A tyrosine on one strand of the C2 B9-type domain of Xenopus laevis B9 domain-containing protein 1 lies at the heart of the site, ringed by side chains of an antibody Fv. All structures and outcomes here are computed predictions, untested by experiment.

Target: FLLNVSGQIESAEFPEFDDLYCKYSFVYGHDWAPTSGIEEGISQITSKSQGGKQTLVWNFPVEITFKSTNPYGWPQIVISVYGPDVFGNDVVRGYGAVHLPFTPGRHTRTIPMFVPESS

Starting antibody: VH: QVQLVQSGAEVKKPGSSVKVSCKASGGIFGGYFISWVRQAPGQGLEYLGEVLLIFEIKNYNKKFKGRVTITADKSTSTAYMELSSLRSEDTAVYYCARIDLDVGPDFGAMDYWGQGTMVTVSS VL: DVVMTQSPLSLPVTLGQPASISCRSSQSLLHSDGINLLNWFQQRPGQSPRRLIYKASNRASGVPDRFSGSGSGTDFTLKISRVEAEDVGVYYCMQNLEFPYTFGQGTKLEIK

Co-folded model of the target and the binder:
């Protein structure tokens, strides 16, 4: 069967950070194969808007199609978020993952971010 | 089905290093943390660190003050944990584990633990 | 580090009777998305640990329904509705909200 996914990495909330970008990659089981689309990407840097919103918007497109003979090892999208430290070096600010939707249709998922230990 | 197979038992002298391997087979690799946990004889569990293979994100428990190094080789689906400057209190069983970041409707995404590697530090 | 405190540390139970294990954290385990990042693990004698419960109340795949988790914030409980002989072992709670992730001291469950 085929799993076709079209969507975007819309936005993130990081109260303590600004000027962030994300990387994504898909991870899937041994019996899954991508047939078209892009398996990984890196977004533009985005900044919080004026006017009190703490939302960082990317609207970064994601499109991929998988084929599989069984549902075992269902694909996940893995996302890491990066931004500058006080010295201007890019460091990881959060990471997380979510399985691709199991049902057809339009889905919106919020990915809880784990924060690495501050260095 | 995913299996994590660890390297065999080690006996080491104080001050030396040990490198334990953890090979993943039968499933997906790279999109999960490979975590390292140890258990001293008759004691509880202690988290050493982890690596998210796909982005090479590494977290280390600062209790070990840089003595722990976690690496991975995607081509062989193998993670490694190296503990340097060994002390007698480092005698323990060392486990690798795969712990999912997201636990949705589970088509085979499960916690998996290696069989453990006994590391004995004695003079 | 977040300190995880279990009670009791030793739990003798009669076969077929319920068991309850408490875990308290030094800070709230409630993530900003409303999810409690608290896990329960079982380690049978001579075996590797396995996860029983994740996100405080969700059973992991293959875990019998006699195991249940509850609680929020700083106070969490693992319950076994009817203890079986195969349930002998040590049970650990673990938080994964703040690195380094930390375990409770363990509760040794024994059959009387």
């Amino acid at each position: 069967f085929l799993l076709n996914v079209s969507g975007q990495i819309e936005s993130a909330e990081f109260p303590e950070f600004d000027d962030l970008y994300c990387k994504y990659s898909f991870v899937y089981g041994h019996d899954w194969a991508p047939t078209s689309g892009i398996e990984e990407g890196i977004s533009q840097i985005t900044s919080k808007s004026q006017g009190g919103k703490q939302t960082l918007v990317w609207n970064f497109p994601v499109e991929i199609t998988f084929k599989s003979t069984n549902p075992y090892g269902w694909p996940q999208i893995v996302i890491s978020v990066y931004g500058p430290d006080v010295f201007g070096n890019d460091v990881v600010r959060g990471y997380g993952a979510v399985h691709l939707p199991f049902t057809p249709g339009r889905h919106t998922r919020t990915i809880p971010m784990f924060v690495p230990e501050s260095s | 089905q995913v299996q994590l197979v660890q390297s065999g038992a080690e006996v080491k002298k104080p001050g030396s290093s040990v490198k334990v391997s953890c090979k993943a087979s039968g499933g997906i690799f790279g999109g999960y943390f490979i975590s390292w946990v140890r258990q001293a004889p008759g004691q509880g569990l202690e988290y050493l660190g982890e690596v998210l293979l796909i982005f090479e994100i590494k977290n280390y428990n600062k209790k070990f003050k840089g003595r722990v190094t976690i690496t991975a080789d995607k081509s062989t689906s193998t993670a490694y944990m190296e503990l340097s400057s060994l002390r007698s209190e480092d005698t323990a069983v060392y486990y690798c584990a795969r712990i999912d970041l997201d636990v949705g409707p589970d088509f085979g995404a499960m916690d998996y633990w290696g069989q453990g590697t006994m590391v004995t530090v004695s003079s | 580090d977040v300190v995880m405190t279990q009670s009791p540390l030793s739990l003798p139970v009669t076969l077929g009777q319920p068991a309850s294990i408490s875990c308290r954290s030094s800070q709230s385990l409630l993530h900003s998305d409303g999810i409690n990042l608290l896990n329960w693990f079982q380690q049978r004698p001579g075996q590797s640990p396995r996860r029983l419960i994740y996100k405080a109340s969700n059973r992991a795949s293959g875990v019998p329904d006699r195991f249940s988790g509850s609680g929020s914030g700083t106070d969490f409980t693992l319950k076994i509705s009817r203890v079986e002989a195969e349930d002998v072992g040590v049970y650990y709670c673990m938080q994964n909200l703040e690195f380094p992730y930390t375990f409770g001291q363990g509760t040794k469950l024994e059959i009387k």

Antibody residues are marked HC (heavy chain) or LC (light chain) and numbered sequentially along each chain. The tyrosine, target Tyr95, initially rests against HC Phe33, Leu52 and Ile57 and hydrogen bonds to HC Glu50 and Asn59. Each step makes swaps in the baseline, the best design so far.

Q: What do HC Phe29Tyr in CDR-H1 and HC Val103Asp in CDR-H3 do?

A: Predicted binding is essentially unchanged, so neither is kept. HC Phe29 only grazes target Val27, whereas tyrosine lies against target Tyr28, Gly29 and Gly73, hydrogen bonding to the Gly73 backbone. Previously free, HC 103 bonds through its backbone to target His99. Lost contacts with target Trp74 and Pro112 may offset these gains.

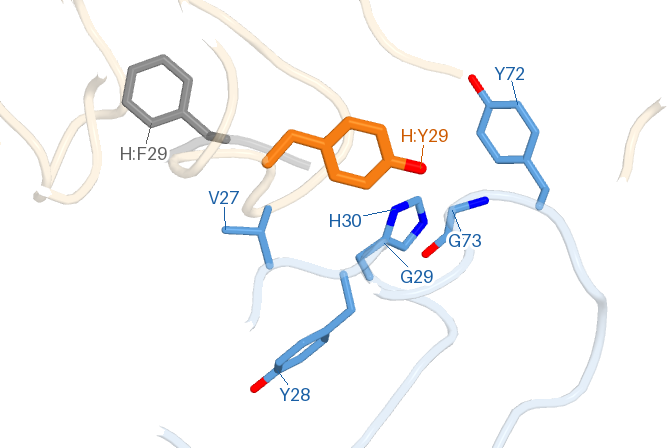
HC Phe29Tyr is shown near target Tyr28, Gly29 and Gly73, with the old side chain gray, the new one orange and target residues blue. In every panel, a dashed line is a polar contact in that particular model; some don't hold up in repeat predictions, and the text doesn't count them.

Q: What if HC Phe29Tyr comes with LC Phe99Tyr in CDR-L3?

A: The design ranks far lower and is dropped. LC Phe99 originally rests on target Glu117. Each swap adds only a hydroxyl, yet the antibody can no longer be placed reliably, so contacts cannot explain the fall.

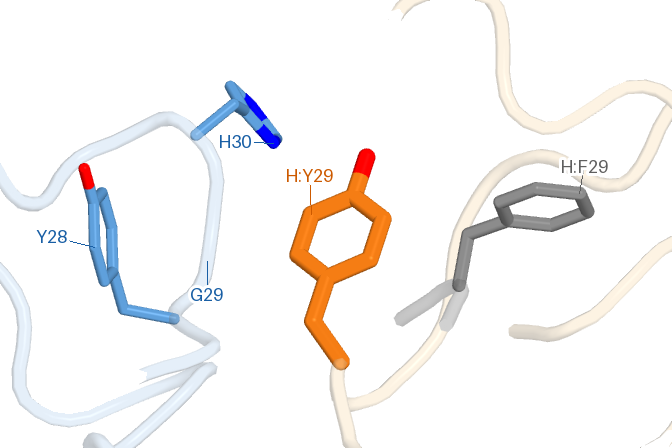
HC Phe29Tyr appears beside target Tyr28, Gly29 and His30.

Q: How do HC Ile28Thr and HC Gly30Asn fare in CDR-H1?

A: Predicted binding is reduced, and the baseline stays. HC Ile28 skims target Gly29 and His30, and HC Gly30 skims target Val27. The new arrangement is uncertain, but losing a flexible glycine may alter the loop's shape.

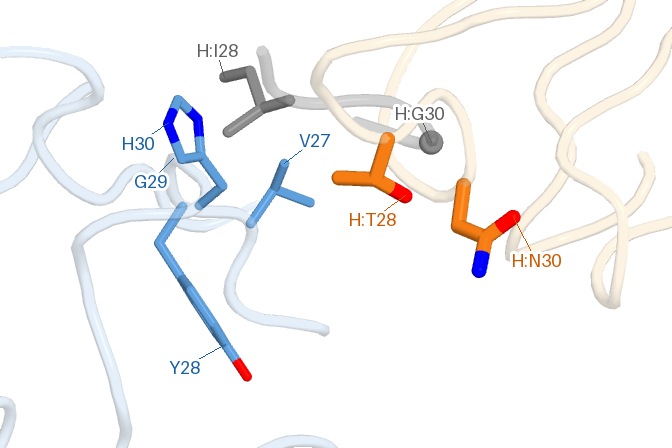
HC Ile28Thr and Gly30Asn are drawn with target Val27 through His30.

Q: What follows from HC Val103Asp with LC Glu98Gln in CDR-L3?

A: This design is expected to be a stronger binder and becomes the baseline. Neither old residue holds a steady contact. In a shifted pose, HC Asp103 meets target Val98, hydrogen bonds to the target His99 backbone and forms a salt bridge with target Arg109. LC Gln98 brushes target Glu117, perhaps easing repulsion between acids. HC Phe29 also settles against target Gly29, Tyr72 and Gly73. The same aspartate brings no gain in the first step, so its partner swap may matter.

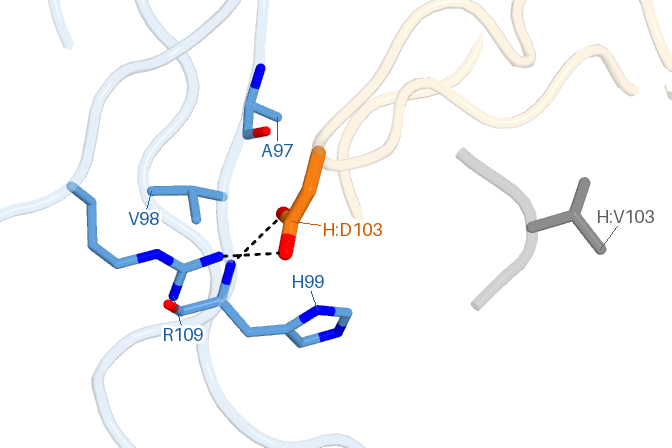
HC Val103Asp is shown with target Val98, His99 and Arg109.

Q: What happens with HC Gly31Ala in CDR-H1 and LC Phe99Tyr?

A: The ranking hardly moves, and both are set aside. HC 31 trades a backbone hydrogen bond to target Gln76 for packing against target Val78. LC 99 keeps target Pro116 while adding a hydrogen bond to target Tyr95 and a backbone pairing with target Glu117. HC Ile28 takes over the contacts of HC Phe29, so much of the change looks like an exchange.

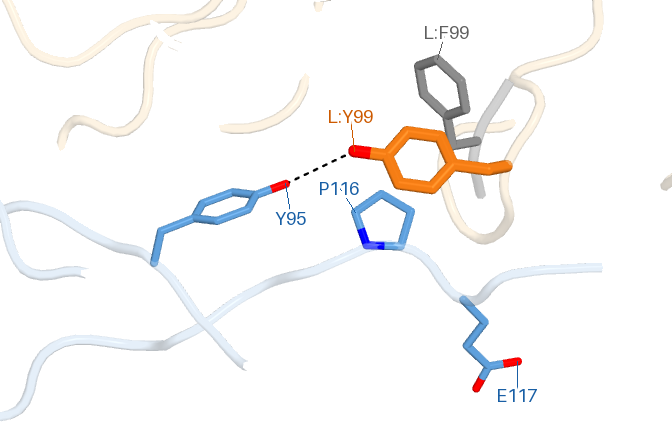
LC Phe99Tyr appears with target Tyr95, Pro116 and Glu117.

Q: What about HC Asp106Tyr in CDR-H3 and LC His31Tyr in CDR-L1?

A: Predicted binding is improved, and both carry forward. HC 106 goes from no steady contact to grazing target Phe114, while LC 31 loses its packing against that ring. These contacts do not explain the gain.

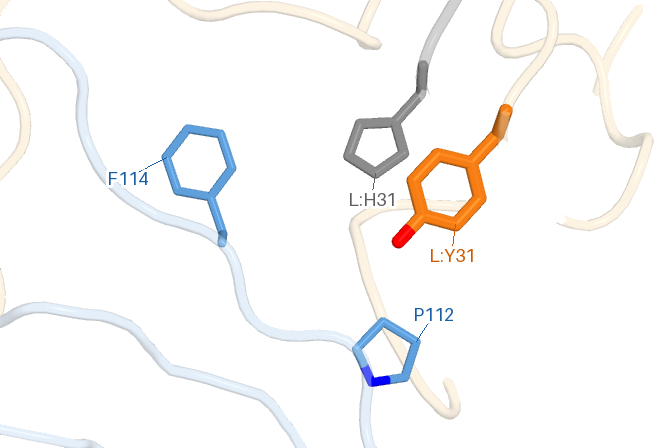
LC His31Tyr is drawn near target Pro112 and Phe114.

Q: How do HC Phe29Tyr and LC Phe99Tyr behave on this baseline?

A: The pair ranks lower and is discarded. LC Tyr99 gains packing against target Pro116 and a backbone bond with target Glu117. However, the pose shifts: HC 29 leaves target Gly29, Tyr72 and Gly73, HC Phe55 loses target Val78 and Ile79, and HC Ile57 loses target Val92. The lost nonpolar packing plausibly outweighs the additions.

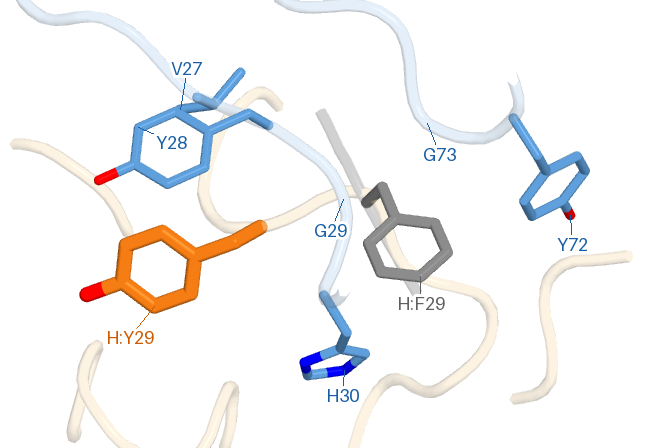
HC Phe29Tyr is shown among target Val27, Tyr28, Gly29, Tyr72 and Gly73.

Q: What comes of combining HC Phe29Ser, Phe33Ile, Asp103Val and Tyr106Glu?

A: A weaker binder is expected, so none is kept. As the pose moves, HC Ser29 sits by target Val27 and Tyr28, away from the ring's former patch, and HC Ile33 in CDR-H1 scarcely reaches target Tyr95. HC Val103 gives up the polar links to target His99 and Arg109, and HC Glu106 finds no steady partner. Any of these could contribute.

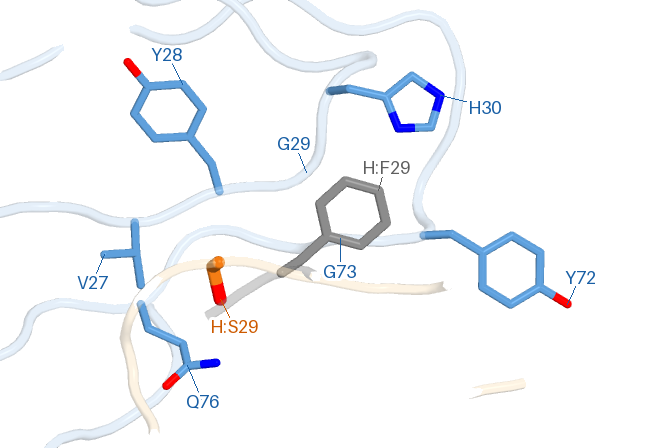
HC Phe29Ser appears with target Val27, Tyr28, Tyr72 and Gly73.

Q: Where does HC Phe29Tyr lead alongside HC Ile54Val in CDR-H2?

A: Predicted binding stays about level, leaving the baseline in place. HC Tyr29 retains the phenylalanine's contacts and adds packing and a hydrogen bond to target His30. The shorter HC Val54 keeps target Val78 but loses target Ser25 and Val27. Gain and loss may cancel.

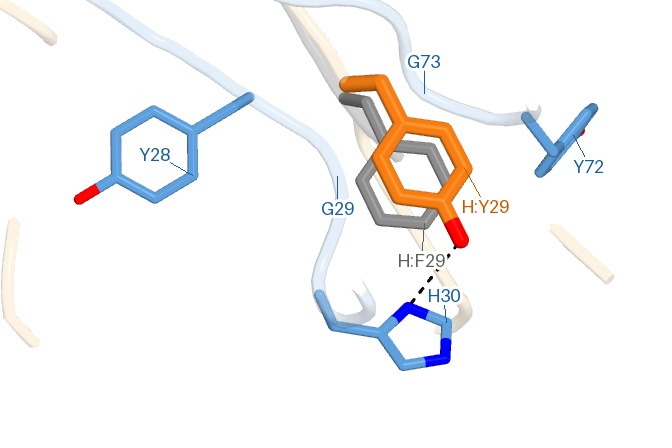
HC Phe29Tyr is drawn with target Gly29, His30, Tyr72 and Gly73.

Q: What is the effect of HC Gly31Asn with HC Asn59Leu in CDR-H2?

A: Predicted binding is greatly reduced, and both are dropped. In the baseline, the HC Gly31 backbone bonds to target Gln76 and HC Asn59 lies against target Pro116. No dependable pose emerges afterwards. Asparagine may crowd position 31, but the leucine could equally be responsible.

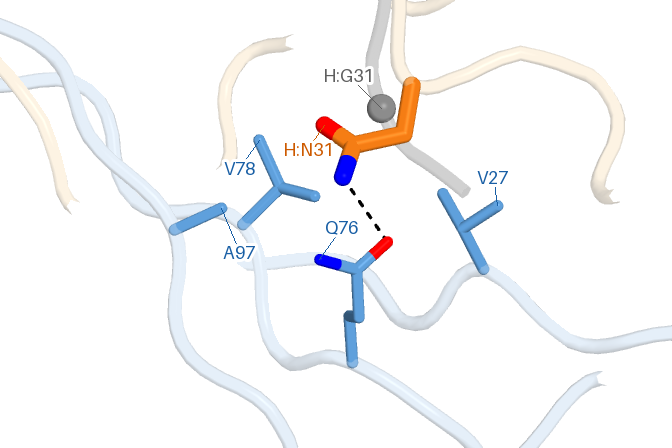
HC Gly31Asn is shown near target Val27, Gln76 and Val78.

Q: How do HC Asp103Val and HC Tyr106Glu fare by themselves?

A: The design ranks lower and is not retained. In a shifted pose, HC Val103 touches target Pro112 and Phe114 but cannot supply the aspartate's bonds to target His99 and Arg109. HC Glu106 loses the tyrosine's light touch on target Phe114. The missing polar bonds are a likely cause, though neither swap is isolated.

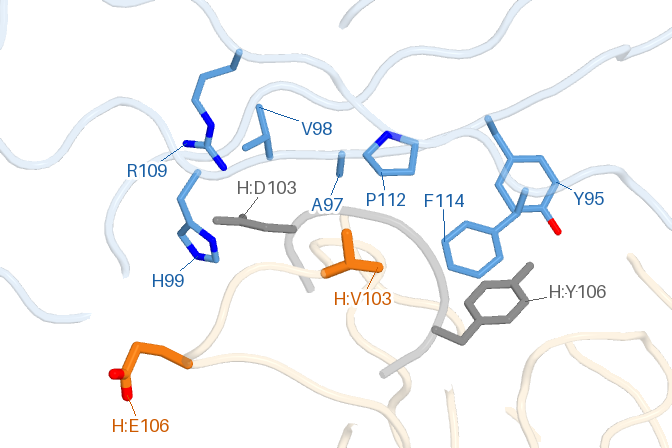
HC Asp103Val and Tyr106Glu appear with target His99, Arg109, Pro112 and Phe114.

Q: What do HC Gly31Gln and HC Ile54Ser bring?

A: This is expected to be a much weaker binder, so the baseline stands. HC Gly31 normally bonds to target Gln76, and HC Ile54 covers target Ser25, Val27 and Val78. The new pose is too uncertain to read, but a long side chain at HC 31 and a small polar one at HC 54 may suit these valines poorly.

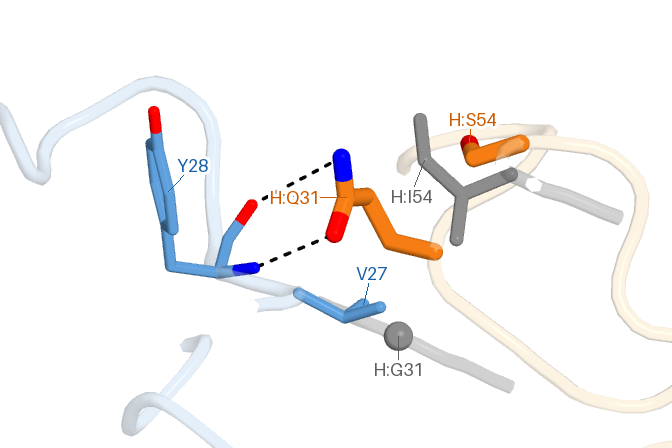
HC Gly31Gln and Ile54Ser are drawn beside target Val27 and Tyr28.

Q: What if HC Ile54Val accompanies HC Tyr106Asp?

A: Predicted binding is reduced, and neither stays. HC Val54 holds target Val27 and Val78 but loses target Ser25, while HC Asp106 no longer grazes target Phe114. Since the valine is tolerated earlier, suspicion falls on the aspartate, although its contacts say little.

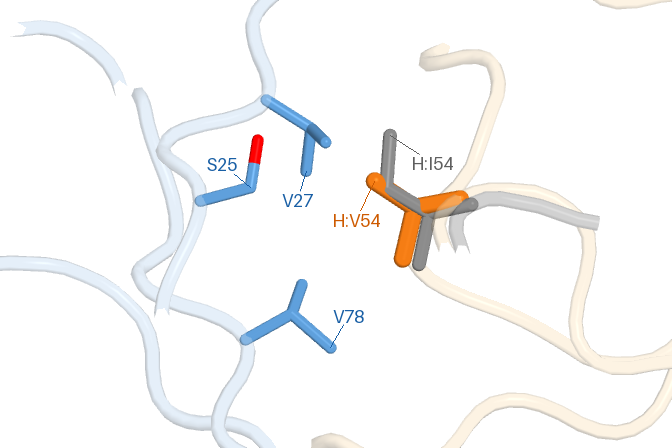
HC Ile54Val is shown with target Ser25, Val27 and Val78.

Q: How do HC Phe29Tyr, Gly31Ala and Ile54Val combine with HC Phe107Tyr in CDR-H3?

A: Together they rank higher and form the new baseline. HC Tyr29 exchanges target Tyr72 for target Tyr28. HC Ala31 meets target Val78 in place of the bond to target Gln76, and HC Val54 keeps target Val27 and Val78. HC 107 has no steady contact before or after. Adding a carbon at HC 31 while removing one at HC 54 may refine the fit around target Val78, but no single swap can be credited.

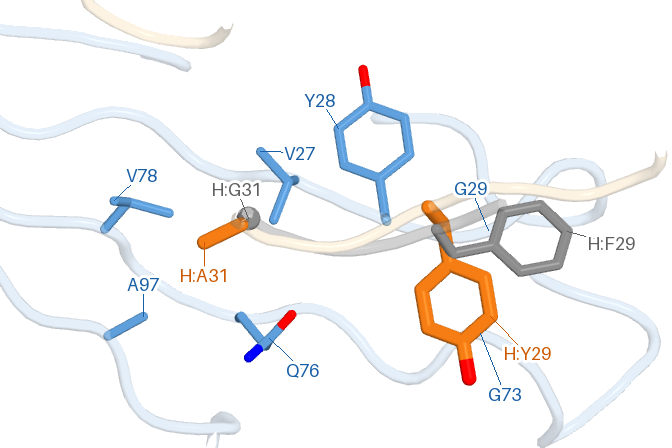
HC Phe29Tyr and Gly31Ala appear with target Tyr28, Gly29, Gly73, Gln76 and Val78.

Q: What results from HC Ile57Ser in CDR-H2 with LC Phe99Tyr?

A: Predicted binding is improved, and both are kept. HC Ser57 gives up target Val92, stays against target Tyr95 and hydrogen bonds to target Tyr82, suggesting that a small hydroxyl side chain suits this spot. LC Tyr99 preserves the contacts with target Pro116 and Glu117. CDR-H3 also gains contacts that may help: HC Asp103 bonds to target Gln76, HC Gly104 pairs backbones with target Ala97, and HC Tyr106 reaches target Tyr95, which HC Leu101 leaves.

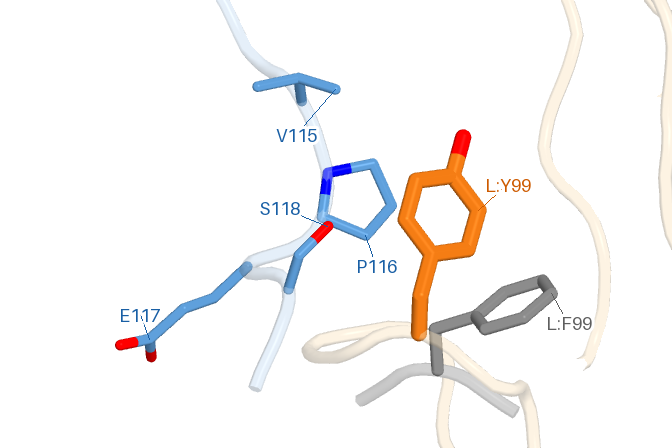
LC Phe99Tyr is drawn beside target Val115 through Ser118.

This last baseline is the best overall, ranking far higher than the start with a confidently predicted interface. It carries HC Phe29Tyr, Gly31Ala, Ile54Val, Ile57Ser, Val103Asp, Asp106Tyr and Phe107Tyr, plus LC His31Tyr, Glu98Gln and Phe99Tyr.

Final antibody: VH: QVQLVQSGAEVKKPGSSVKVSCKASGGIYGAYFISWVRQAPGQGLEYLGEVLLVFESKNYNKKFKGRVTITADKSTSTAYMELSSLRSEDTAVYYCARIDLDDGPYYGAMDYWGQGTMVTVSS VL: DVVMTQSPLSLPVTLGQPASISCRSSQSLLYSDGINLLNWFQQRPGQSPRRLIYKASNRASGVPDRFSGSGSGTDFTLKISRVEAEDVGVYYCMQNLQYPYTFGQGTKLEIK

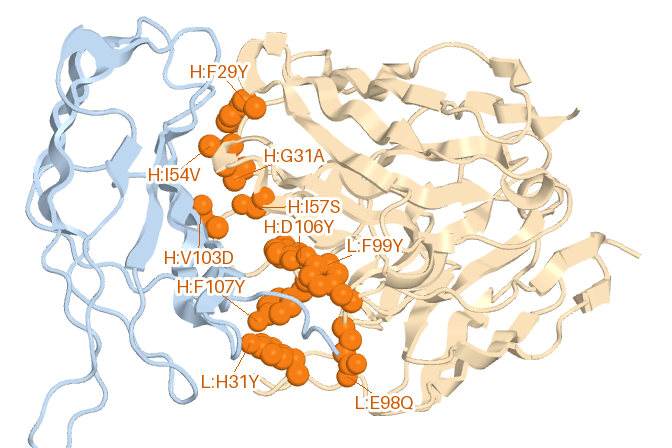
The whole final complex shows the target in pale blue and the antibody in pale orange, with side chains that differ from the start as orange spheres.

The predictions favor nonpolar cover over the target's strands: HC Phe33, Leu52 and Tyr106 around target Tyr95, and HC Ala31, Val54 and Phe55 around target Val78. They also favor a ring at HC 29 against target Gly29, Tyr72 and Gly73, and aromatic residues at HC 106, HC 107, LC 31 and LC 99 along the target loop from Phe114 to Glu117. Polar side chains fit where they find partners, as HC Asp103 does with target His99 and Gln76, and HC Ser57 with target Tyr82.

The predictions disfavor combinations that put asparagine or glutamine at HC 31, serine at HC 54 or an acid at HC 106, or that replace HC Gly30, Phe33, Asn59 or Asp103. Because swaps always come in groups, these preferences are inferences. HC Phe29Tyr and LC Phe99Tyr appear in both gains and losses, so each needs judging alongside the rest of the design.